# Nanobody substitutions at the surface of a forkhead-associated protein

The target was a forkhead-associated protein from Spirochaetales.

Target sequence: MGYKYCSEGHIMDPSWKYCPVCLAPLAGWLLTLDKEGKAHKFYTIHEGKSFLGAGADCELRVLGQGLSRQQAYITIIDGLCNIVDMGNGDCMKVNDVETTRSSLIDGDLIQFGEAVFKIKLL

Starting nanobody, numbered sequentially rather than by an antibody scheme: QLQLVESGGGLVQAGGSMRLSCAASGFAAIFQMGWHRQAPGKQRELVAKINDIYTNYDDSVKGRFTISRDNTKNTVYLQMNSLKVEDTAVYYCAALALIDSRLRTYWGQGTQVTVSS

Backbone model:
């Protein structure tokens, strides 16, 4: 059975008319960083809960960075951002501190193995 | 060479003020800088941090300490007002930076701050 995708690339049940992820307000971006620390790719984050990983069912689907299928999830509610490592891959570091969960503020850095991300919050 | 150079420490009376400086050189990209402190017999603890957008403070120093950044150089400052004896510690500059494609926290050698009653 083939997947249905919204205009932002979120996987949808074939029977849905609307992407529930895209109905939530824009809340920020997750940016990959290259070797020089420059932003390379960005992924849109909406209010609510977003899974981060290589799996097709992740709202924040990041390929080619060595993430597990469901690496972590990010919640953004009223500008309050939290991340929880699901323990399925490399250990999470936030601003070079190993942790299984953390609050995030604009500009914080998140790392899984060699993959480095910067969060940008509205 | 990669360097974080702290300056400004020393002896001060309780209720006094002191300004610490930290100059960073040789880094390709610095994402965050901050100050930590370690009192005798205690673990190193965060005092204040700054990135391009936000400052953040430990509750014990809010309203008394101010972290700031020089836009023209990789230099951060810690203005410490209303100093207390319990602020006595070695203060370390920290930089969250990318070196050799690795994101790491880099530390200065520390500067002693001693607050006498």
């Amino acid at each position: 059975m083939g997947y249905k995708y919204c205009s932002e690339g979120h996987i949808m049940d074939p029977s849905w008319k609307y992407c529930p992820v895209c109905l939530a307000p824009l809340a920020g971006w997750l940016l990959t960083l290259d070797k020089e620390g420059k932003a390379h790719k960005f992924y849109t984050i909406h209010e609510g809960k977003s899974f981060l990983g290589a799996g097709a069912d992740c709202e924040l689907r990041v390929l080619g960075q060595g993430l597990s299928r469901q690496q972590a999830y990010i919640t953004i509610i009223d500008g309050l951002c939290n991340i929880v490592d699901m323990g399925n891959g490399d250990c999470m570091k936030v601003n070079d501190v190993e942790t299984t969960r953390s609050s995030l503020i604009d500009g914080d850095l998140i790392q899984f193995g060699e993959a480095v991300f910067k969060i940008k919050l509205l | 060479q990669l360097q974080l150079v702290e300056s400004g420490g020393g002896l001060v009376q309780a209720g006094g003020s002191m300004r610490l400086s930290c100059a960073a050189s040789g880094f390709a990209a610095i994402f965050q800088m901050g100050w930590h402190r370690q009192a005798p017999g205690k673990q190193r603890e965060l005092v204040a941090k700054i990135n391009d957008i936000y400052t953040n403070y430990d509750d014990s120093v809010k309203g008394r300490f101010t972290i700031s950044r020089d836009n023209t150089k990789n230099t951060v400052y810690l203005q410490m007002n209303s100093l207390k004896v319990e602020d006595t510690a070695v203060y370390y500059c920290a930089a969250l930076a990318l070196i050799d494609s690795r994101l790491r926290t880099y530390w200065g050698q520390g500067t002693q701050v001693t607050v006498s009653s």

All structures and binding outcomes here were computed, and none was measured.

## CDR2 and the surface around target D106

In round 1, with I53Y, predicted binding came out stronger than for the starting design. In the binder's CDR2 loop, I53 had rested against target D106. The tyrosine kept that contact, reached target G107, K118 and K120, and hydrogen-bonded to K118. Its longer reach and polar tip probably suited this charged patch better than a purely hydrocarbon side chain. This variant became the working design.

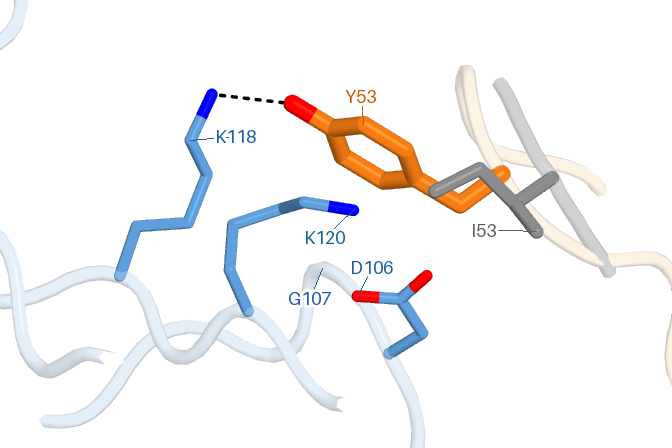
I53Y, with the old side chain in gray, the new one in orange, and target D106, G107, K118 and K120 in blue. Throughout, dashed lines are the polar contacts of just the one model drawn; the description keeps to bonds found in a majority of the models.

The Y53F/S101N variant of round 2 was predicted to be a weaker binder than the working design. Phenylalanine lacks the hydroxyl of binder Y53, which had bonded to target K118, while S101 in CDR3 had only grazed target K35. The variant could not be placed reliably on the target, so no new contacts were available to explain the decline. Both substitutions were dropped.

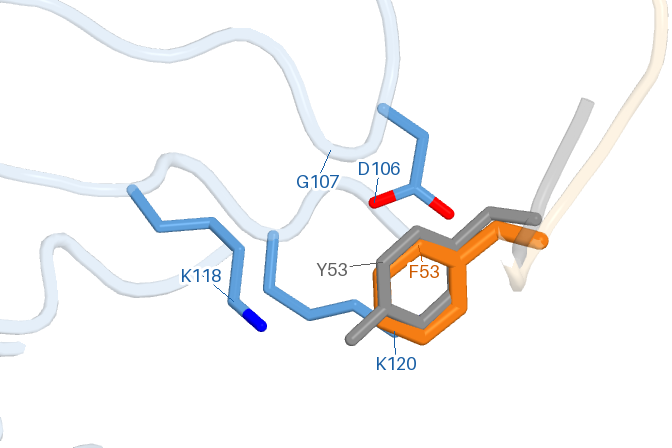
Y53F beside target D106, G107, K118 and K120.

When F31Q/N51Y was made in round 3, the binder was expected to bind worse. In CDR1, F31 had lain against target L33, G37 and L109. Glutamine retained L109 and hydrogen-bonded to target K118 and the G37 backbone, but lost L33. Binder Y51 preserved the bond to the target's D106 backbone and settled against D106 and G107, while binder Y53 lost its packing there and on K120. Reduced hydrophobic contact or competition between the tyrosines could have been responsible, and the pair was set aside.

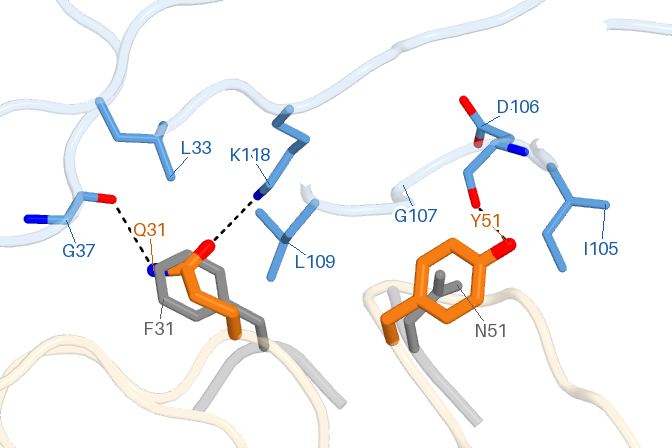
F31Q/N51Y among target L33, G37, D106, G107, L109 and K118.

With N56V/S101G present in round 4, the binder's modelled hold on the target tightened. The contacts did not show why: binder position 56 brushed target I105 before and after, as position 101 did target K35. Glycine may have allowed CDR3 a more comfortable backbone shape, but its effect could not be separated from the valine's. Both entered the working design.

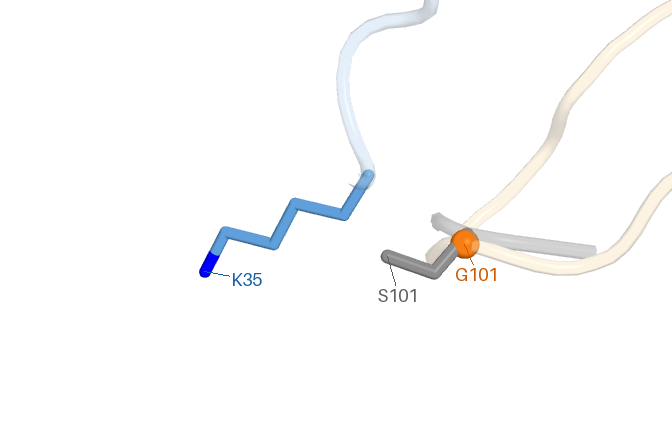
S101G near target K35.

Round 5 tried Y53K/Y54V, which seemed to help predicted binding. Binder K53 gave up the tyrosine's contacts and found no lasting partner, and V54 only skimmed target I105 and D106, where Y54 had packed. However, neighboring binder D52 gained a salt bridge to target K118. Removing the rings may have let CDR2 sit differently against this charged surface, a reminder that more contact need not mean a better fit. Both substitutions were carried forward.

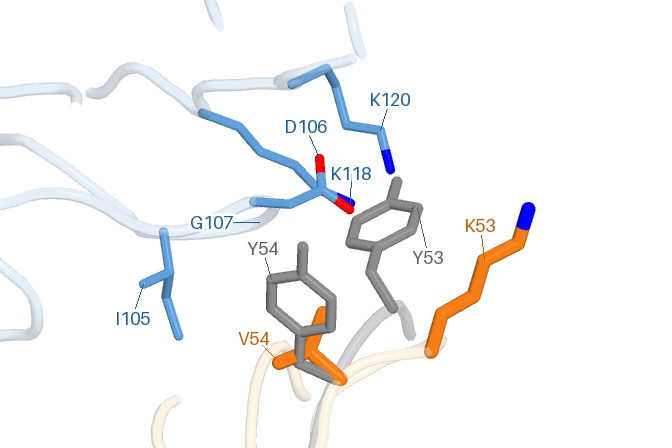
Y53K/Y54V with target I105, D106, G107, K118 and K120.

## The hydrophobic patch at target L109

Swapping in F31M/L96F in round 6 left a far weaker binder in the prediction. M31 held none of the contacts that F31 had made with target L33, G37 and L109, although F96 in CDR3 still met target N95 and L109. The binder shifted, bringing its K49 to target D108 and the S103 backbone, and its N51 to target I105. The links from binder D52 to target K118 and binder T105 to target D96 broke. Losing one ring or adding the other may have unseated the interface, and neither change was kept.

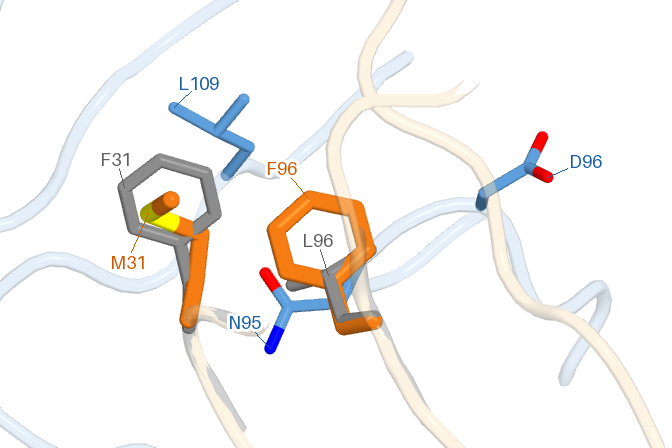
F31M/L96F near target N95, D96 and L109, with the old binder laid onto the new pose.

## The edges of CDR1 and CDR2

With K53D/V54T in round 7, computed binding came out about equal to that of the working design, which stayed in place. Binder position 53 had no stable partner with either charge, which probably explained its tolerance. The hydroxyl-bearing T54 hydrogen-bonded to target D106, binder K49 formed a salt bridge to target D108, and binder N51 engaged target G107 and D108. Such polar contacts may only have repaid the cost of displacing water.

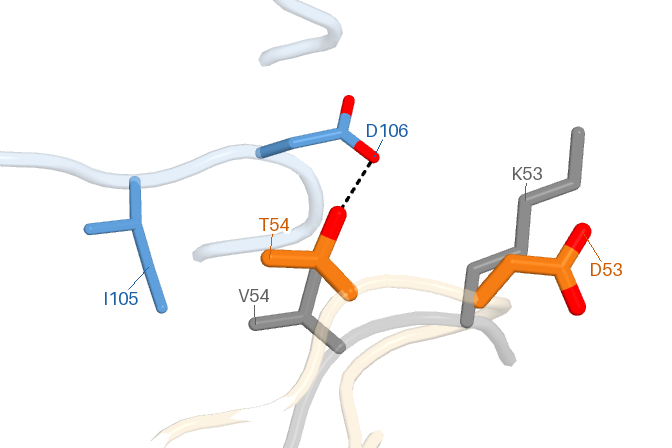
K53D/V54T alongside target I105 and D106.

The A29N variant of round 8 was essentially no different in predicted binding and was not adopted. Binder A29 had lightly touched target E36, and asparagine made similarly faint contact with E36 and G37. The hydrogen bond from binder Q32 to target N95 disappeared, suggesting that it contributed little.

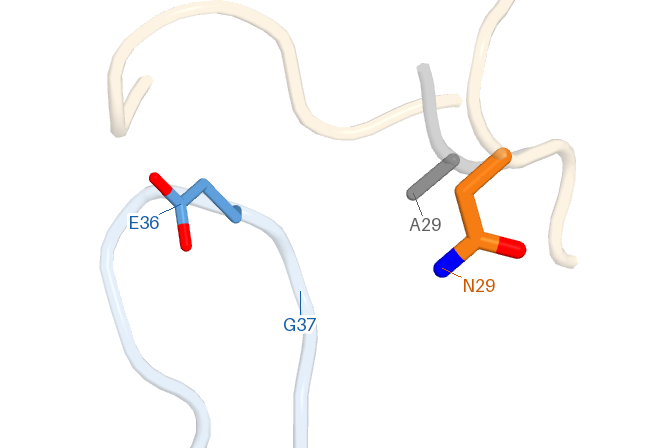
A29N next to target E36 and G37.

When Q32S/V54T was made in round 9, the binder was expected to bind about equally well. The shorter serine lost Q32's bond to target N95. Threonine replaced valine's glancing contacts with packing against target I105 and a hydrogen bond to D106, and binder K49 and N51 gained the same contacts as in round 7. The gains and loss either cancelled or were all small, and the working design stood.

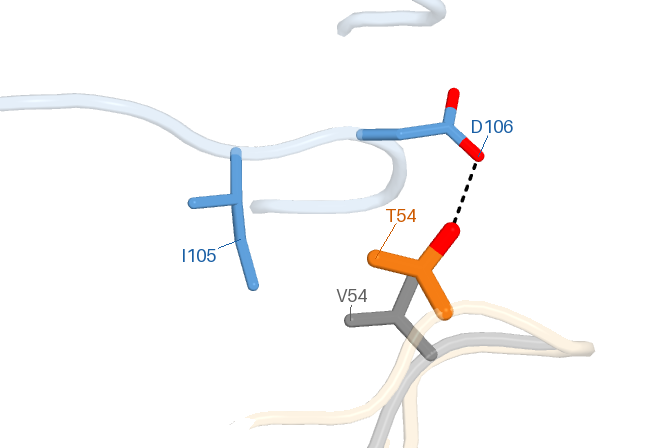
V54T beside target I105 and D106.

## Around target D96, L109 and K118

With V54Y/T105R present in round 10, the modelled hold loosened greatly. In CDR3, T105 had hydrogen-bonded to target D96 through both backbone and side chain. Arginine kept the backbone bond and reached the backbone of target N95, but lost the side-chain bond to D96. Binder Y54 leaned on target D106, and binder D52 lost its salt bridge. A short hydroxyl may have fitted the aspartate better than a long side chain of opposite charge, though the tyrosine could have shared the blame. The pair was discarded.

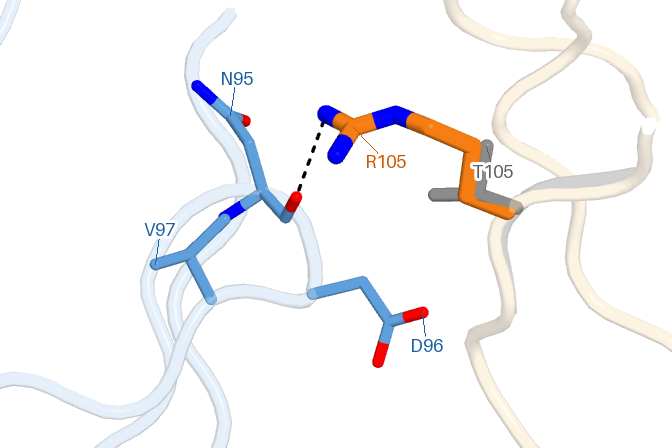
T105R with target N95, D96 and V97.

Round 11 tried A29V/L103I, which seemed neutral for predicted binding and was not retained. Binder V29 stayed at the fringe of target E36, while I103 kept leucine's contact with target L109 and added V116. Binder L98 gained target E36, binder F31 lost target G37, and the polar links from binder Q32 and D52 disappeared. Isoleucine apparently preserved the aliphatic character suited to this hydrophobic patch.

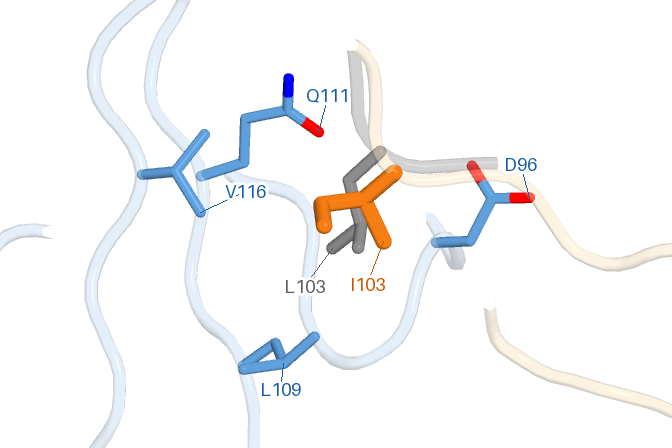
L103I among target D96, L109, Q111 and V116.

Swapping in D52N/V56S in round 12 left a binder predicted to be about as good, so the working design was unchanged. Uncharged N52 lost the salt bridge to target K118, and S56, like valine, scarcely reached target I105. Binder N51 picked up target G107 and D108, while binder Q32 let go of target N95. The salt bridge therefore looked dispensable, cautioning against crediting it alone for round 5.

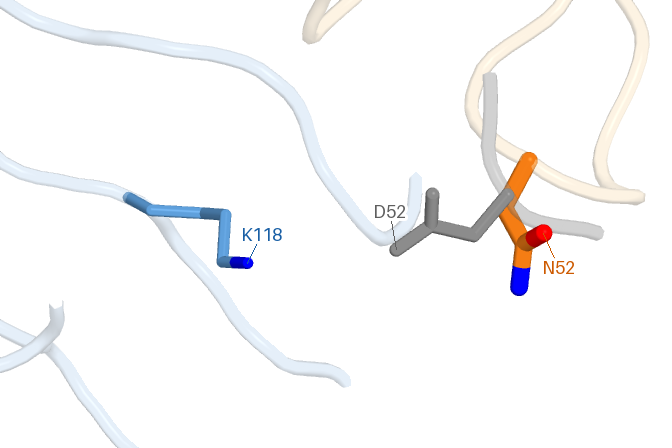
D52N near target K118.

With F31Y/T105P in round 13, predicted binding came out far weaker, and the pair was rejected. No dependable arrangement of the complex emerged, leaving only chemical inference. Proline has neither the backbone NH nor the hydroxyl that binder T105 could offer target D96. Tyrosine at binder position 31 would also have brought a polar group toward target L33 and L109.

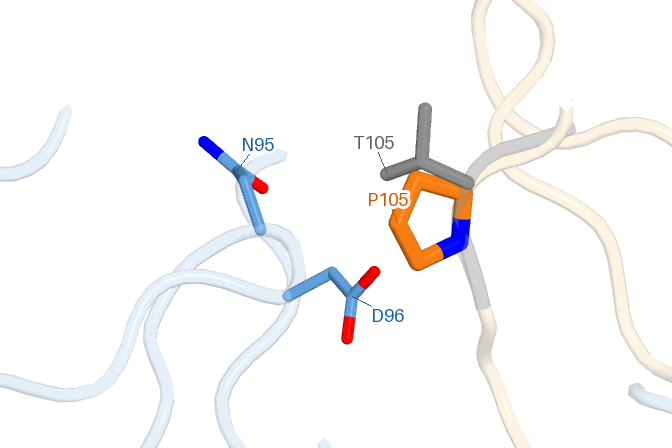
T105P beside target N95 and D96, with the variant laid onto the earlier design's pose.

## CDR1 and CDR3 along the target's loops and strands

The A29H/G101Q variant of round 14 was computed to be a weaker binder and was dropped. Binder position 29 traded a faint contact with target E36 for one with G37. Binder G101 had hovered by target K35, Q111 and V116, whereas glutamine lay against K35 and bonded to Q111 through its own backbone. These added contacts did not explain the decline, although losing glycine's flexibility might have.

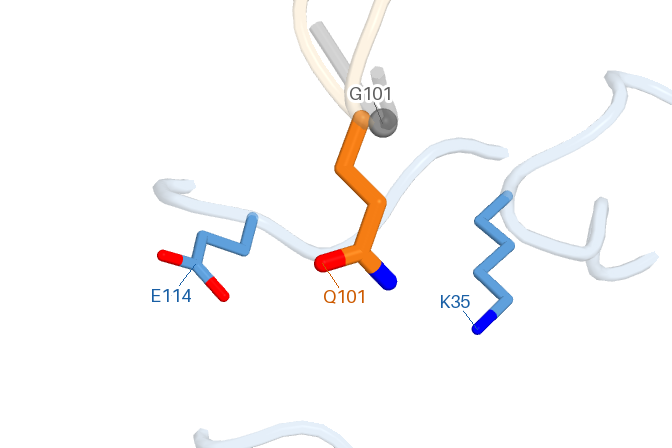
G101Q with target K35 and E114.

When R102K/L103F was made in round 15, the binder was expected to bind far worse. Binder R102 had no persistent partner, and lysine merely brushed target Q111. Binder L103 had rested on target L109, while phenylalanine spread across D96, L109, I110, Q111 and V116. Since isoleucine had been tolerated, the ring may have been too bulky, though its effect was not isolated. Neither substitution was kept.

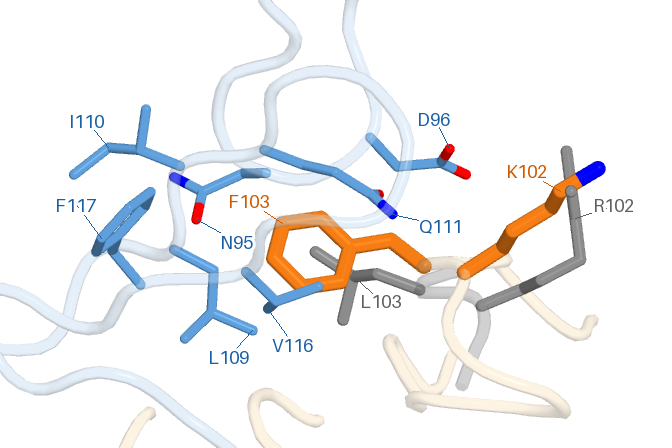
R102K/L103F among target D96, L109, I110, Q111 and V116.

With F31R/L98G present in round 16, the predicted hold loosened sharply, and the variant was set aside. Its position on the target was too uncertain to assign contacts. Arginine would have put a charge where binder F31 had covered target L33 and L109, and glycine removed the side chain that binder L98 had laid against target K35. Either could have cost hydrophobic packing.

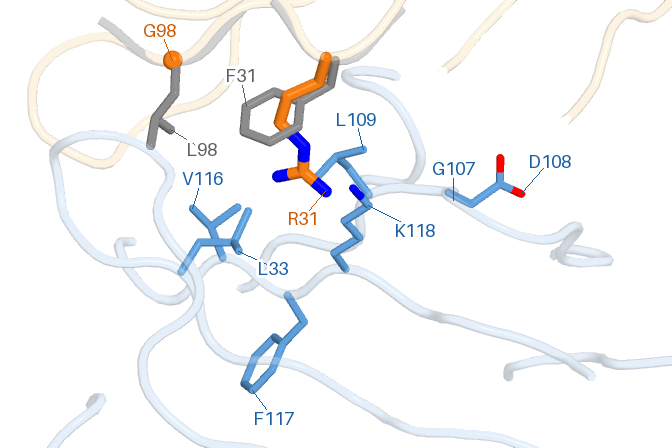
F31R/L98G near target L33, L109, V116 and K118, with the variant laid onto the earlier design's pose.

Round 17 tried F31S/L103H, which seemed to hurt predicted binding badly. Serine lost F31's contacts, while histidine still met target L109. As in round 6, the binder moved, its K49 engaging target S103 and D108, here with I105 too, and its D52 parting from target K118. Making both side chains more polar probably left the target's hydrophobic patch poorly matched. The working design was retained.

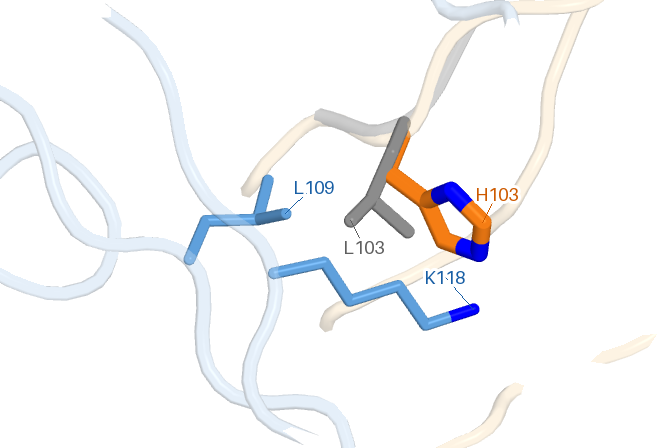
L103H with target L109 and K118, with the old binder laid onto the new pose.

Swapping in L96I/G101K in round 18 left a much weaker binder in the model, and it went no further. Binder I96 kept target N95 but lost L109, perhaps because isoleucine branches closer to the backbone than leucine. Binder K101 pressed against target K35, which glycine had only grazed, so repulsion between the lysines may also have contributed.

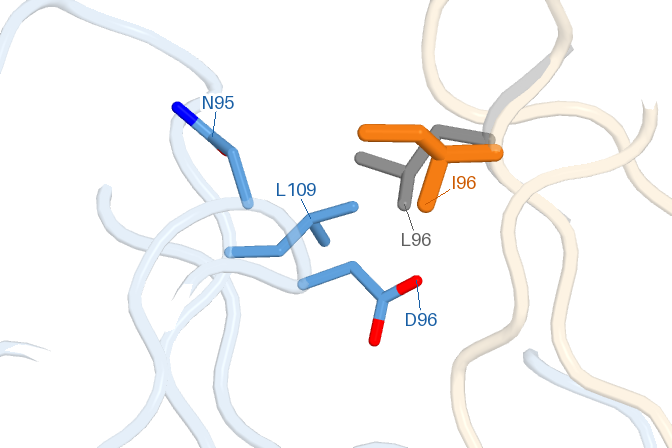
L96I beside target N95, D96 and L109.

With D52S/R104D in round 19, computed binding came out weaker, and the pair was not adopted. Serine lost the salt bridge to target K118, a loss tolerated in round 12. Binder R104 had just reached target D96, and aspartate placed a negative charge near that acidic residue. Repulsion was thus the likelier cause, despite a new contact between binder L96 and target D96.

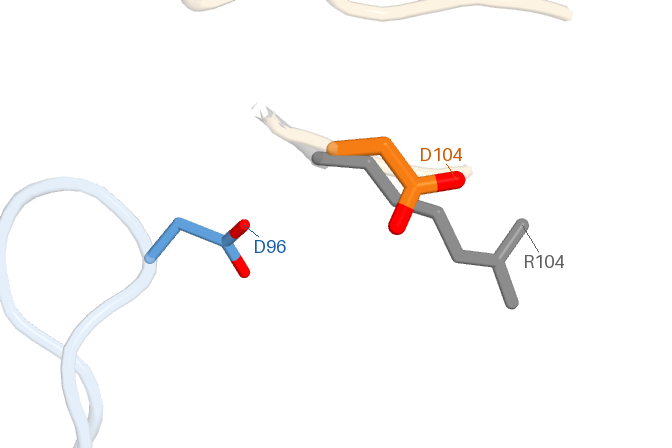
R104D near target D96.

## The interface as a whole

The best design overall was the working design from round 5, which differed from the start by I53K/Y54V/N56V/S101G. It was predicted to bind far better than the starting nanobody, with moderate confidence in the modelled interface.

Final sequence: QLQLVESGGGLVQAGGSMRLSCAASGFAAIFQMGWHRQAPGKQRELVAKINDKVTVYDDSVKGRFTISRDNTKNTVYLQMNSLKVEDTAVYYCAALALIDGRLRTYWGQGTQVTVSS

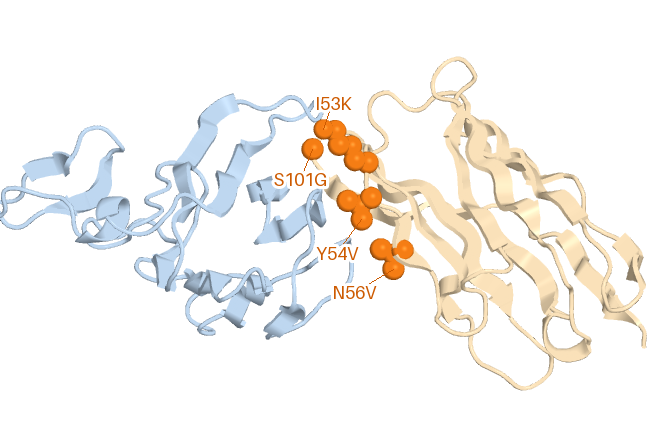
The whole final complex, with the target in pale blue, the binder in pale orange and the side chains that differ from the start as orange spheres.

The predictions favored a hydrophobic cluster around target L109: phenylalanine at binder position 31, leucine at 96, and leucine or isoleucine at 103. Around it, binder T105 hydrogen-bonded to target D96, binder N51 bonded to the target's D106 backbone, and binder L98 lay against target K35. Because the evidence came from paired substitutions, each individual preference remained an inference.

Elsewhere on the binder, the predictions favored glycine at 101 and the K53/V54 pair over adjacent tyrosines. Positions 29, 32, 52 and 56 accepted modest changes, as did 53 and 54 once their rings were gone, and extra polar contacts from CDR2 brought no clear gain.

The changes to avoid, as modelled, were replacing binder F31 or T105, reshaping L96, stripping the side chain from 98, putting a ring at 51 or 103, placing a larger side chain at 101, and bringing a negative charge close to target D96.